# Minibinder mutations on a Flavobacteriaceae dihydroorotase

The surface covered by this helical minibinder combines a patch of aromatic and proline side chains with a lysine-rich border. It belongs to a Flavobacteriaceae protein annotated as dihydroorotase.

Target sequence: MKKYLIASILTLGMLTAQAQENDLANYEIKVGDTLELNEPKSGKYKYVKFPKLNFIKKRGGIGSPSDLDGEYVVVTKVRTTKKDITKIKVKRANGRKFFNAYPSMTVHFEDALGAGEVNIK

Starting binder, 63 residues: QELPPEAQKEYDDFKKDVVRHTLDIDDDNFNIAEALANADSDDLRDIQEIMPDFREWLLEEAQ

Modelled complex:
Amino acid sequence: MKKYLIASILTLGMLTAQAQENDLANYEIKVGDTLELNEPKSGKYKYVKFPKLNFIKKRGGIGSPSDLDGEYVVVTKVRTTKKDITKIKVKRANGRKFFNAYPSMTVHFEDALGAGEVNIK
Amino acid sequence: QELPPEAQKEYDDFKKDVVRHTLDIDDDNFNIAEALANADSDDLRDIQEIMPDFREWLLEEAQ
């Protein structure tokens, strides 16, 4: 019993370590995961997809993408396109709408992660 | 009801951007009716939360 359990722990540890190395390139995002928004130095997200700012104002929305820097979002839907792009829908973790108007946004996950626009939490 | 041309264009542009954003369409030059026909119910609900009259217009267009 103890010998089998120890061997199983070591095997799981090796698999976990291998998965973590591969997860930097192949993390499988899932519904319920939390991401942190990280505004790039350019000030312009490329892979976190925002509505056009002029329409935010016309809808009575408030704020800008910079107001979301460091905020947490929760994955609500995951889909993969024909081009193997993982597109995820996210909502704010605090339950509020983005810019007081939009209930969700889309993130192109692999590129956003690689560009540092999101952090996995 | 007929809006002035500038107001009608702004409203059409707004509706198109809400659809484009919600469905994450890469091409700004897409067909709205085709895109909505392929949308799932969660996406349609999100559009209605942004534009409360949207569902009523969809039902009228479907008749």

In the starting model, the binder's first helix lay along target F50, P51, K52 and F55, and its third helix met target Y102 and P103. Binder aspartates paired with target K77, K87 and K89. All structures and outcomes here were computed, not measured. Each mutant was built on the running best and compared with it.

## D to V at position 17

This mutation greatly reduced predicted binding. In the first helix, binder D17 had rested against target K52 and F55 and hydrogen-bonded to the K52 backbone. The mutant could not be placed reliably on the target. Valine cannot make that bond and favors helices less, and either may have mattered. The starting design remained the running best.

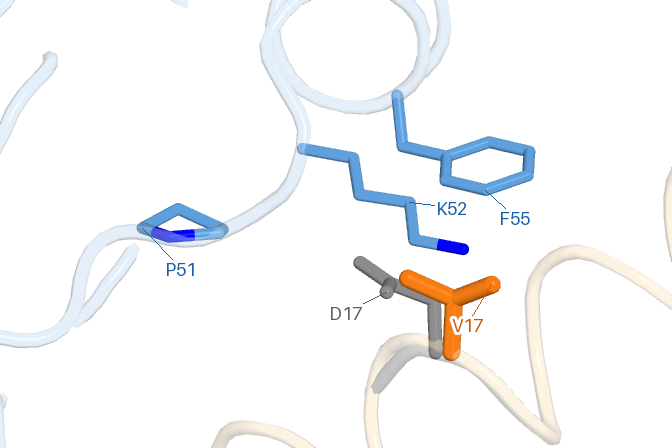
V replacing binder D17, overlaid on the earlier pose near target P51, K52 and F55, with the old side chain gray, the new one orange and target residues blue. Only one of the repeated predictions is pictured each time, with dashes for its possible hydrogen bonds; the text goes by what most predictions agree on, which may be fewer bonds.

## H to F at position 21, A to G at 33, E to M at 49, I to V at 50

Predicted binding improved greatly, and all four mutations were carried forward. Binder F21 gave up the histidine's hydrogen bond to the target S104 backbone, kept its contacts with F50, P51, Y102 and M105, and also reached K49. A nonpolar ring plausibly suits these mostly hydrophobic neighbors.

In the third helix, M49 lay against target P103 as the glutamate had. V50 kept target Y102 but lost P103 and a backbone hydrogen bond to R59. Position 33, in the second helix, had no consistent target contact either way.

Elsewhere, binder F14 traded target R59 for Y102, binder R20 bonded to the target F50 backbone, and binder D53 paired with target K97. No single mutation could be credited.

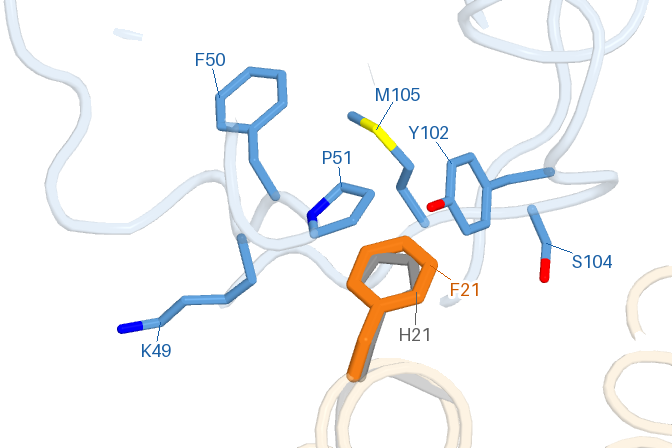
F replacing binder H21 among target K49, F50, P51, Y102, S104 and M105.

## K to Y at position 16

Predicted binding was essentially unchanged. Neither side chain at this first-helix position engaged the target consistently, so the added ring apparently had nothing to pack against. Binder F14 lost its contact with target Y102 at no evident cost. The mutation was not kept.

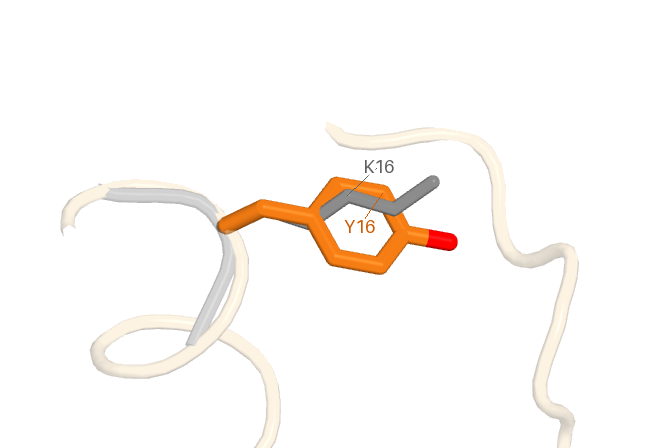
Y replacing binder K16, with no target residue close enough to draw.

## F to L at position 14

Leucine improved predicted binding, giving a new running best. Binder F14 had touched target F55 and Y102, whereas L14 touched only F55. Binder F54, in the third helix, now settled against target I56, A101 and Y102, while binder D17 lost target F55. The smaller hydrophobic side chain may have let the neighboring helix fit more closely.

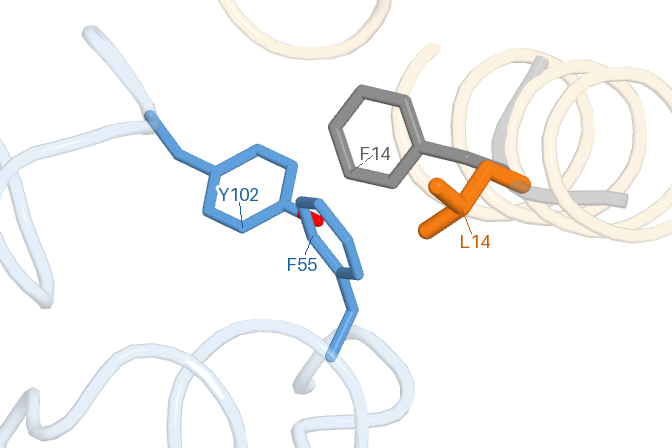
L replacing binder F14 beside target F55 and Y102.

## F to A at position 21, T to Y at 22, D to K at 42, M to I at 49

This set greatly reduced predicted binding and was dropped. No dependable complex emerged. Alanine removed the ring that had met target F50, P51, Y102 and M105, and tyrosine added bulk where the binder backbone had bonded to target K89. Lysine put a positive charge near target K77, and isoleucine changed the shape facing target P103. Their separate effects could not be resolved.

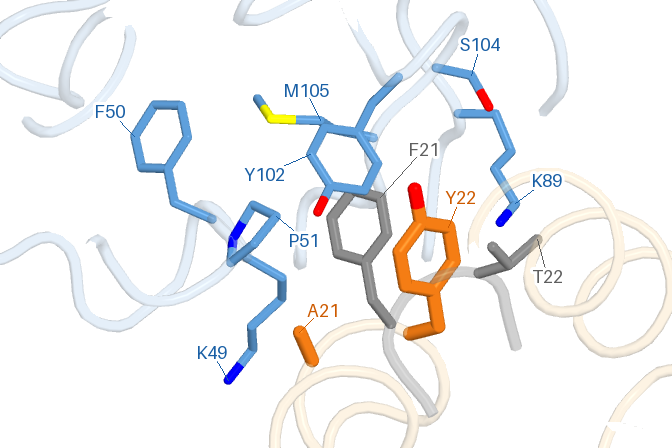
A and Y replacing binder F21 and T22 near target F50, P51, K89, Y102 and M105.

## T to S at position 22, V to I at 50, F to W at 54, E to L at 61

Predicted binding fell sharply, so none was kept. The model gave no trustworthy placement. Tryptophan may have been too large for the space binder F54 filled among target F55, I56, A101 and Y102, especially with a bigger residue 50 also facing Y102. Leucine removed binder E61's salt bridge to target K58. Serine could in principle have preserved the backbone bond to target K89.

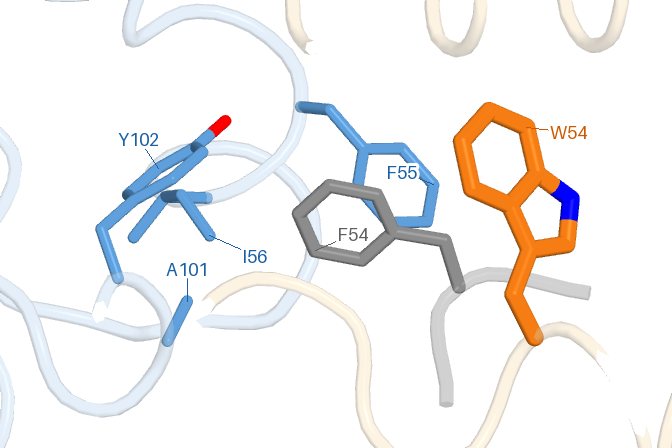
W replacing binder F54, overlaid on the earlier pose near target F55, I56, A101 and Y102.

## L to H at position 14

With histidine here, predicted binding was greatly reduced, and leucine stayed. Binder H14 still touched target F55, and binder E10 gained contact with target K58, but binder F54 lost target I56, A101 and Y102. Since both leucine and phenylalanine fared better, a polar ring probably suits this hydrophobic junction poorly.

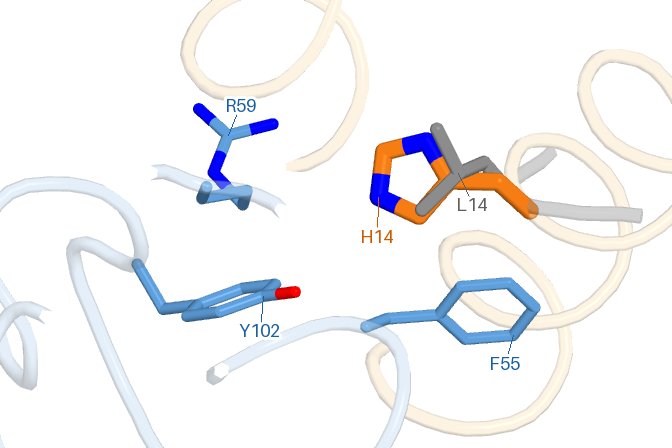
H replacing binder L14 near target F55, R59 and Y102.

## L to H at position 14, D to P at 28

The pair greatly reduced predicted binding and was discarded. Its position on the target was uncertain. Binder D28 sat in a loop without lasting target contact, where proline would restrict the backbone. Histidine in place of the leucine facing target F55 had already caused a large loss alone, so proline's contribution was unclear.

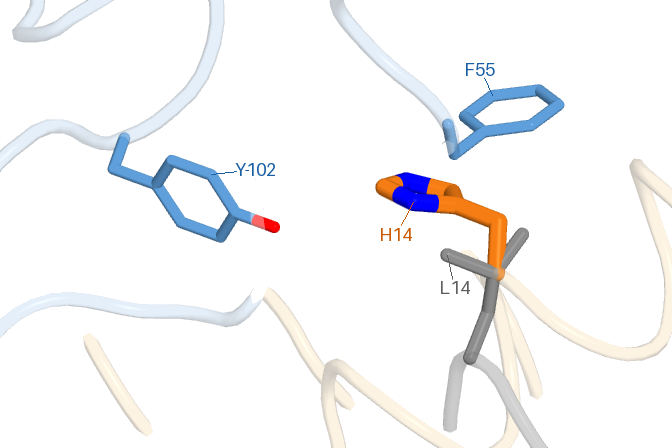
H replacing binder L14, overlaid on the earlier pose beside target F55 and Y102.

## L to H at position 14, V to T at 18

Predicted binding was greatly reduced here too, and the running best stood. No reliable arrangement was found. Binder V18 had only grazed target Y102, and threonine added a hydroxyl one helical turn from the histidine. That made the face toward target F55 and Y102 more polar still, although histidine alone could account for the loss.

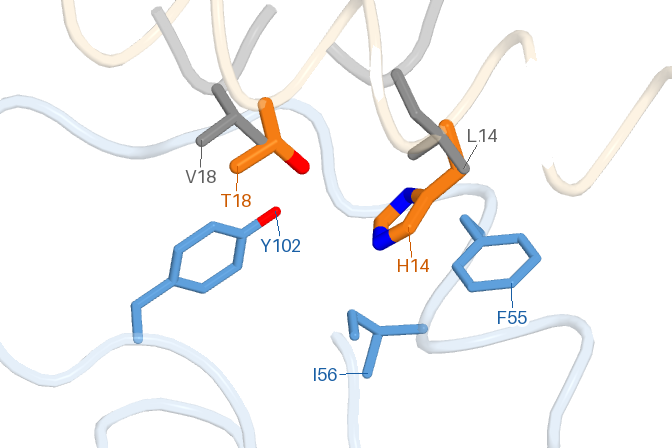
H and T replacing binder L14 and V18, overlaid on the earlier pose near target F55, I56 and Y102.

## W to F at position 57, E to D at 60

These third-helix mutations greatly reduced predicted binding and were not retained. Binder W57 had lain against target F55, I56 and R59, but F57 held none of these contacts. Position 60 made no regular contact before or after.

Binder F54 also lost target F55, binder D24 its packing against target H108, and binder D17 shifted from target K52 to F55. A new salt bridge from binder D46 to target K89 did not compensate. The smaller ring was the likelier cause, though it was not tested alone.

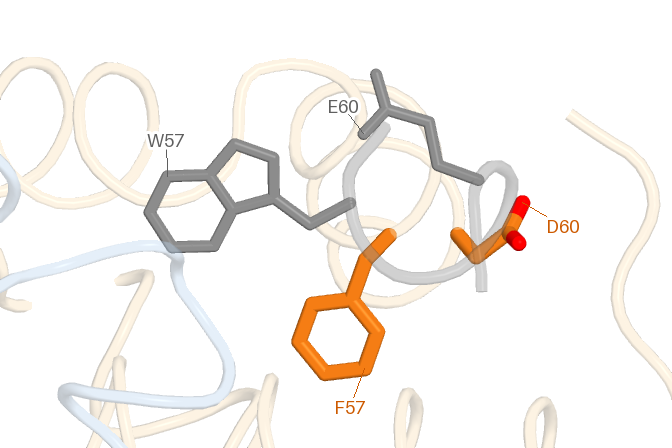
F and D replacing binder W57 and E60, with the old binder overlaid on the new pose and no target residue close enough to draw.

## D to T at position 24, D to E at 40, D to I at 46, F to L at 54

Together these greatly reduced predicted binding, and all were dropped. The resulting complex was too uncertain to interpret. Threonine removed the loop carboxylate that had bonded to target K87 and H108, and glutamate lengthened the partner of target K77. Isoleucine could not reproduce binder D46's hydrogen bond to target S104, and leucine replaced the ring against target I56, A101 and Y102. Any of these may have contributed.

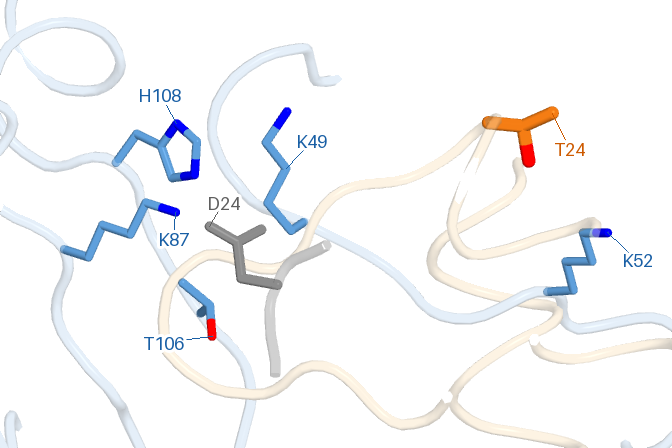
T replacing binder D24, overlaid on the earlier pose near target K87, T106 and H108.

## R to M at position 20, D to G at 28, D to N at 43, D to H at 46

A large reduction in predicted binding left the running best in place. The mutant had no convincing binding position. Binder R20 had only brushed target F50, P51 and K52, and D28 had no stable contact. The third-helix mutations were stronger suspects: asparagine removed the charge pairing with target K77 and K89, and histidine replaced the aspartate beside target P103 and S104.

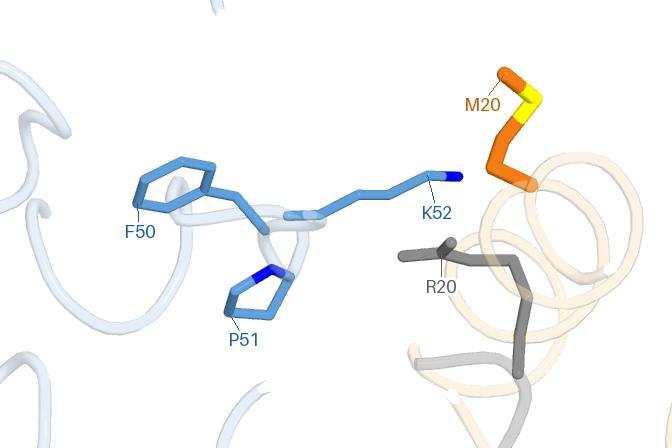
M replacing binder R20, overlaid on the earlier pose near target F50, P51 and K52.

## F to H at position 21, W to Y at 57

This mutant left predicted binding about the same and was not adopted. Binder H21 regained the hydrogen bond to the target S104 backbone and kept F50, P51, Y102 and M105, losing K49. Binder Y57 held target F55 and R59 but not I56, and binder V18 gained target Y102.

Either ring therefore seemed workable at 21, which cautions against attributing the earlier large gain to phenylalanine alone. Offsetting effects of the two mutations remained possible.

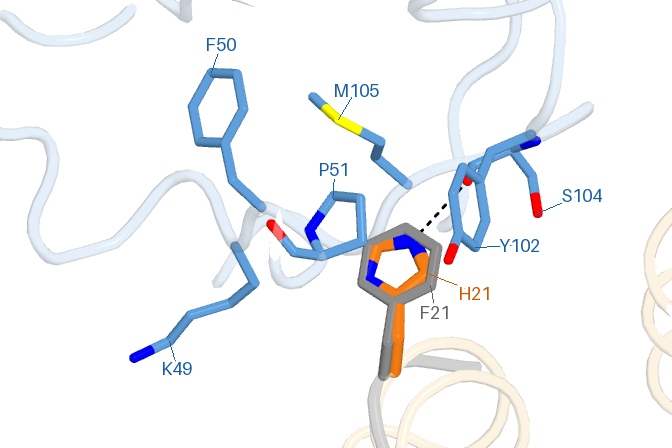
H replacing binder F21 among target K49, F50, P51, Y102, S104 and M105.

## D to A at position 13, P to S at 52

Predicted binding improved, and this mutant became the running best. Neither position held a consistent target contact before or after, and the only gain was binder V18 against target Y102, so contacts explained little. Alanine favors helices more than aspartate, and replacing proline restores a backbone NH, so the first and third helices may have formed more readily.

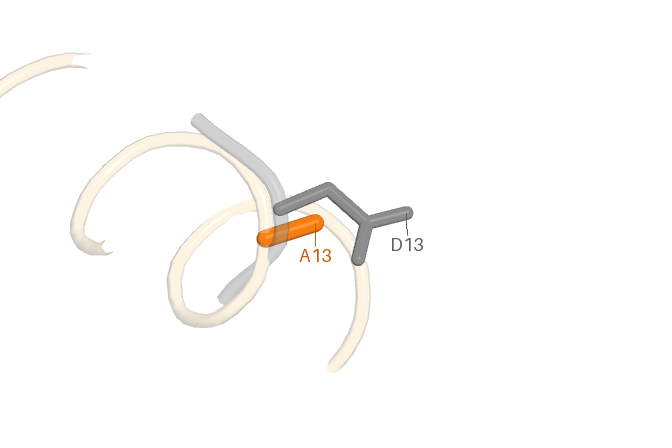
A replacing binder D13, with no target residue close enough to draw.

## D to E at position 24

Lengthening this loop side chain greatly reduced predicted binding, and aspartate was retained. Binder E24 kept the salt bridge to target K87, the contact with T106 and the hydrogen bond to H108, but no longer packed against H108. Binder T22 lost its backbone bond to target K89 and binder D17 its packing against target K52, while binder D46 gained a salt bridge to K89. The extra methylene may have displaced the loop and adjoining helix.

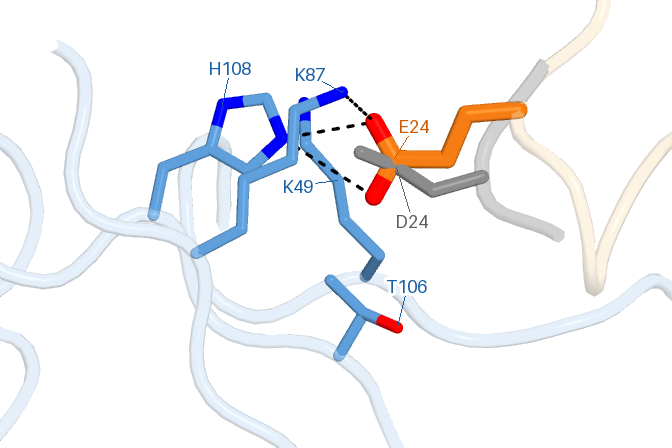
E replacing binder D24 near target K49, K87, T106 and H108.

## L to F at position 14, D to F at 17, D to N at 43, F to Y at 54

Predicted binding dropped steeply, and the set was discarded. No placement was dependable. Binder D17 lost the charge that by now paired with target K52, and D43 the charge that paired with target K77 and K89. Position 14 reverted to the less favored ring beside target F55, and tyrosine added a hydroxyl where binder F54 had met target I56, A101 and Y102. No one cause could be singled out.

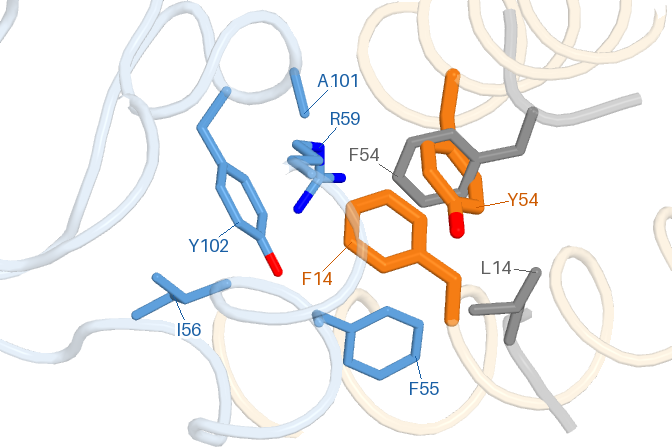
Y and F replacing binder F54 and L14 near target F55, I56, R59, A101 and Y102.

## E to L at position 10, F to N at 21, D to E at 24, L to V at 58

These mutations greatly reduced predicted binding and were not kept. The binder again lacked a reliable position. Glutamate at 24 had been costly by itself. In addition, leucine removed binder E10's salt bridge to target K58, asparagine removed the ring against target F50, P51, Y102 and M105, and valine shortened a side chain touching target F55.

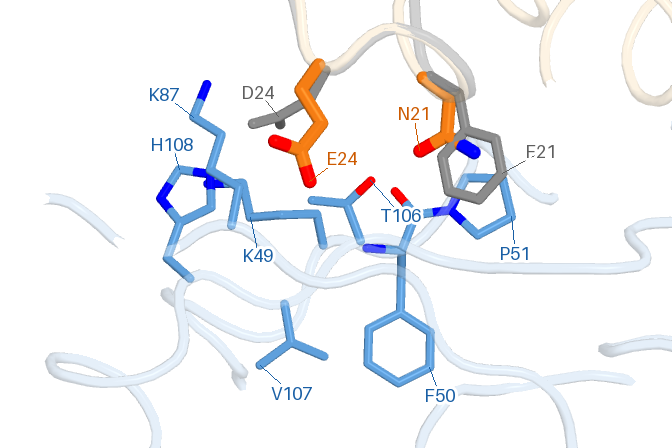
E and N replacing binder D24 and F21, overlaid on the earlier pose near target F50, P51, K87, T106 and H108.

## The final design and what the target favors

The best design overall was the mutant that added D to A at position 13 and P to S at 52. It also carried L14, F21, G33, M49 and V50. Its modelled interface was confident, and predicted binding was greatly improved over the start.

Final sequence: QELPPEAQKEYDALKKDVVRFTLDIDDDNFNIGEALANADSDDLRDIQMVMSDFREWLLEEAQ

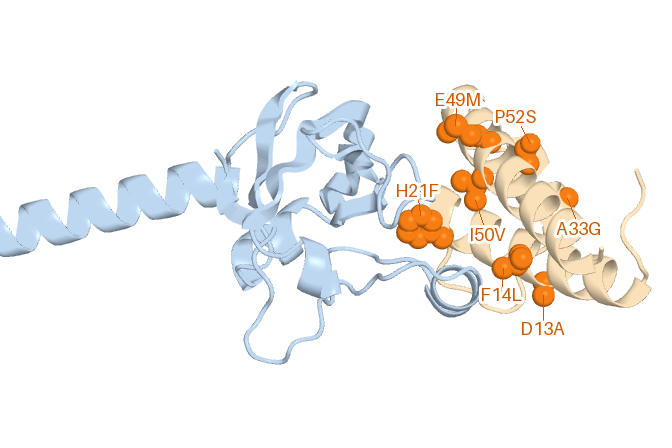
The final complex, with the target pale blue, the binder pale orange and side chains that differ from the start as orange spheres.

The predictions favored a hydrophobic center. Binder L14, F54, W57 and L58 gathered around target F55, with F54 also reaching I56, A101 and Y102. Leucine was preferred to phenylalanine at 14. A ring at 21, phenylalanine or histidine, covered target F50, P51, Y102 and M105, and tyrosine appeared tolerable at 57. Binder V18 and V50 met target Y102, and M49 met P103.

Around this center, the favored models placed acidic side chains against target lysines: binder E10 with K58, D17 with K52, D24 with K87, D40 with K77, D43 with K77 and K89, and D53 with K97. Binder D24 and D46 also hydrogen-bonded to target H108 and S104. Among these acidic positions, only 17 and 24 were tested singly, and at 24 length mattered even with the charge preserved.

The predictions argued most clearly against histidine at 14, valine at 17 and glutamate at 24. Removing the ring at 21, replacing F54, neutralizing D43 or D46, and using phenylalanine at 57 were disfavored only in combinations, so those warnings are less certain.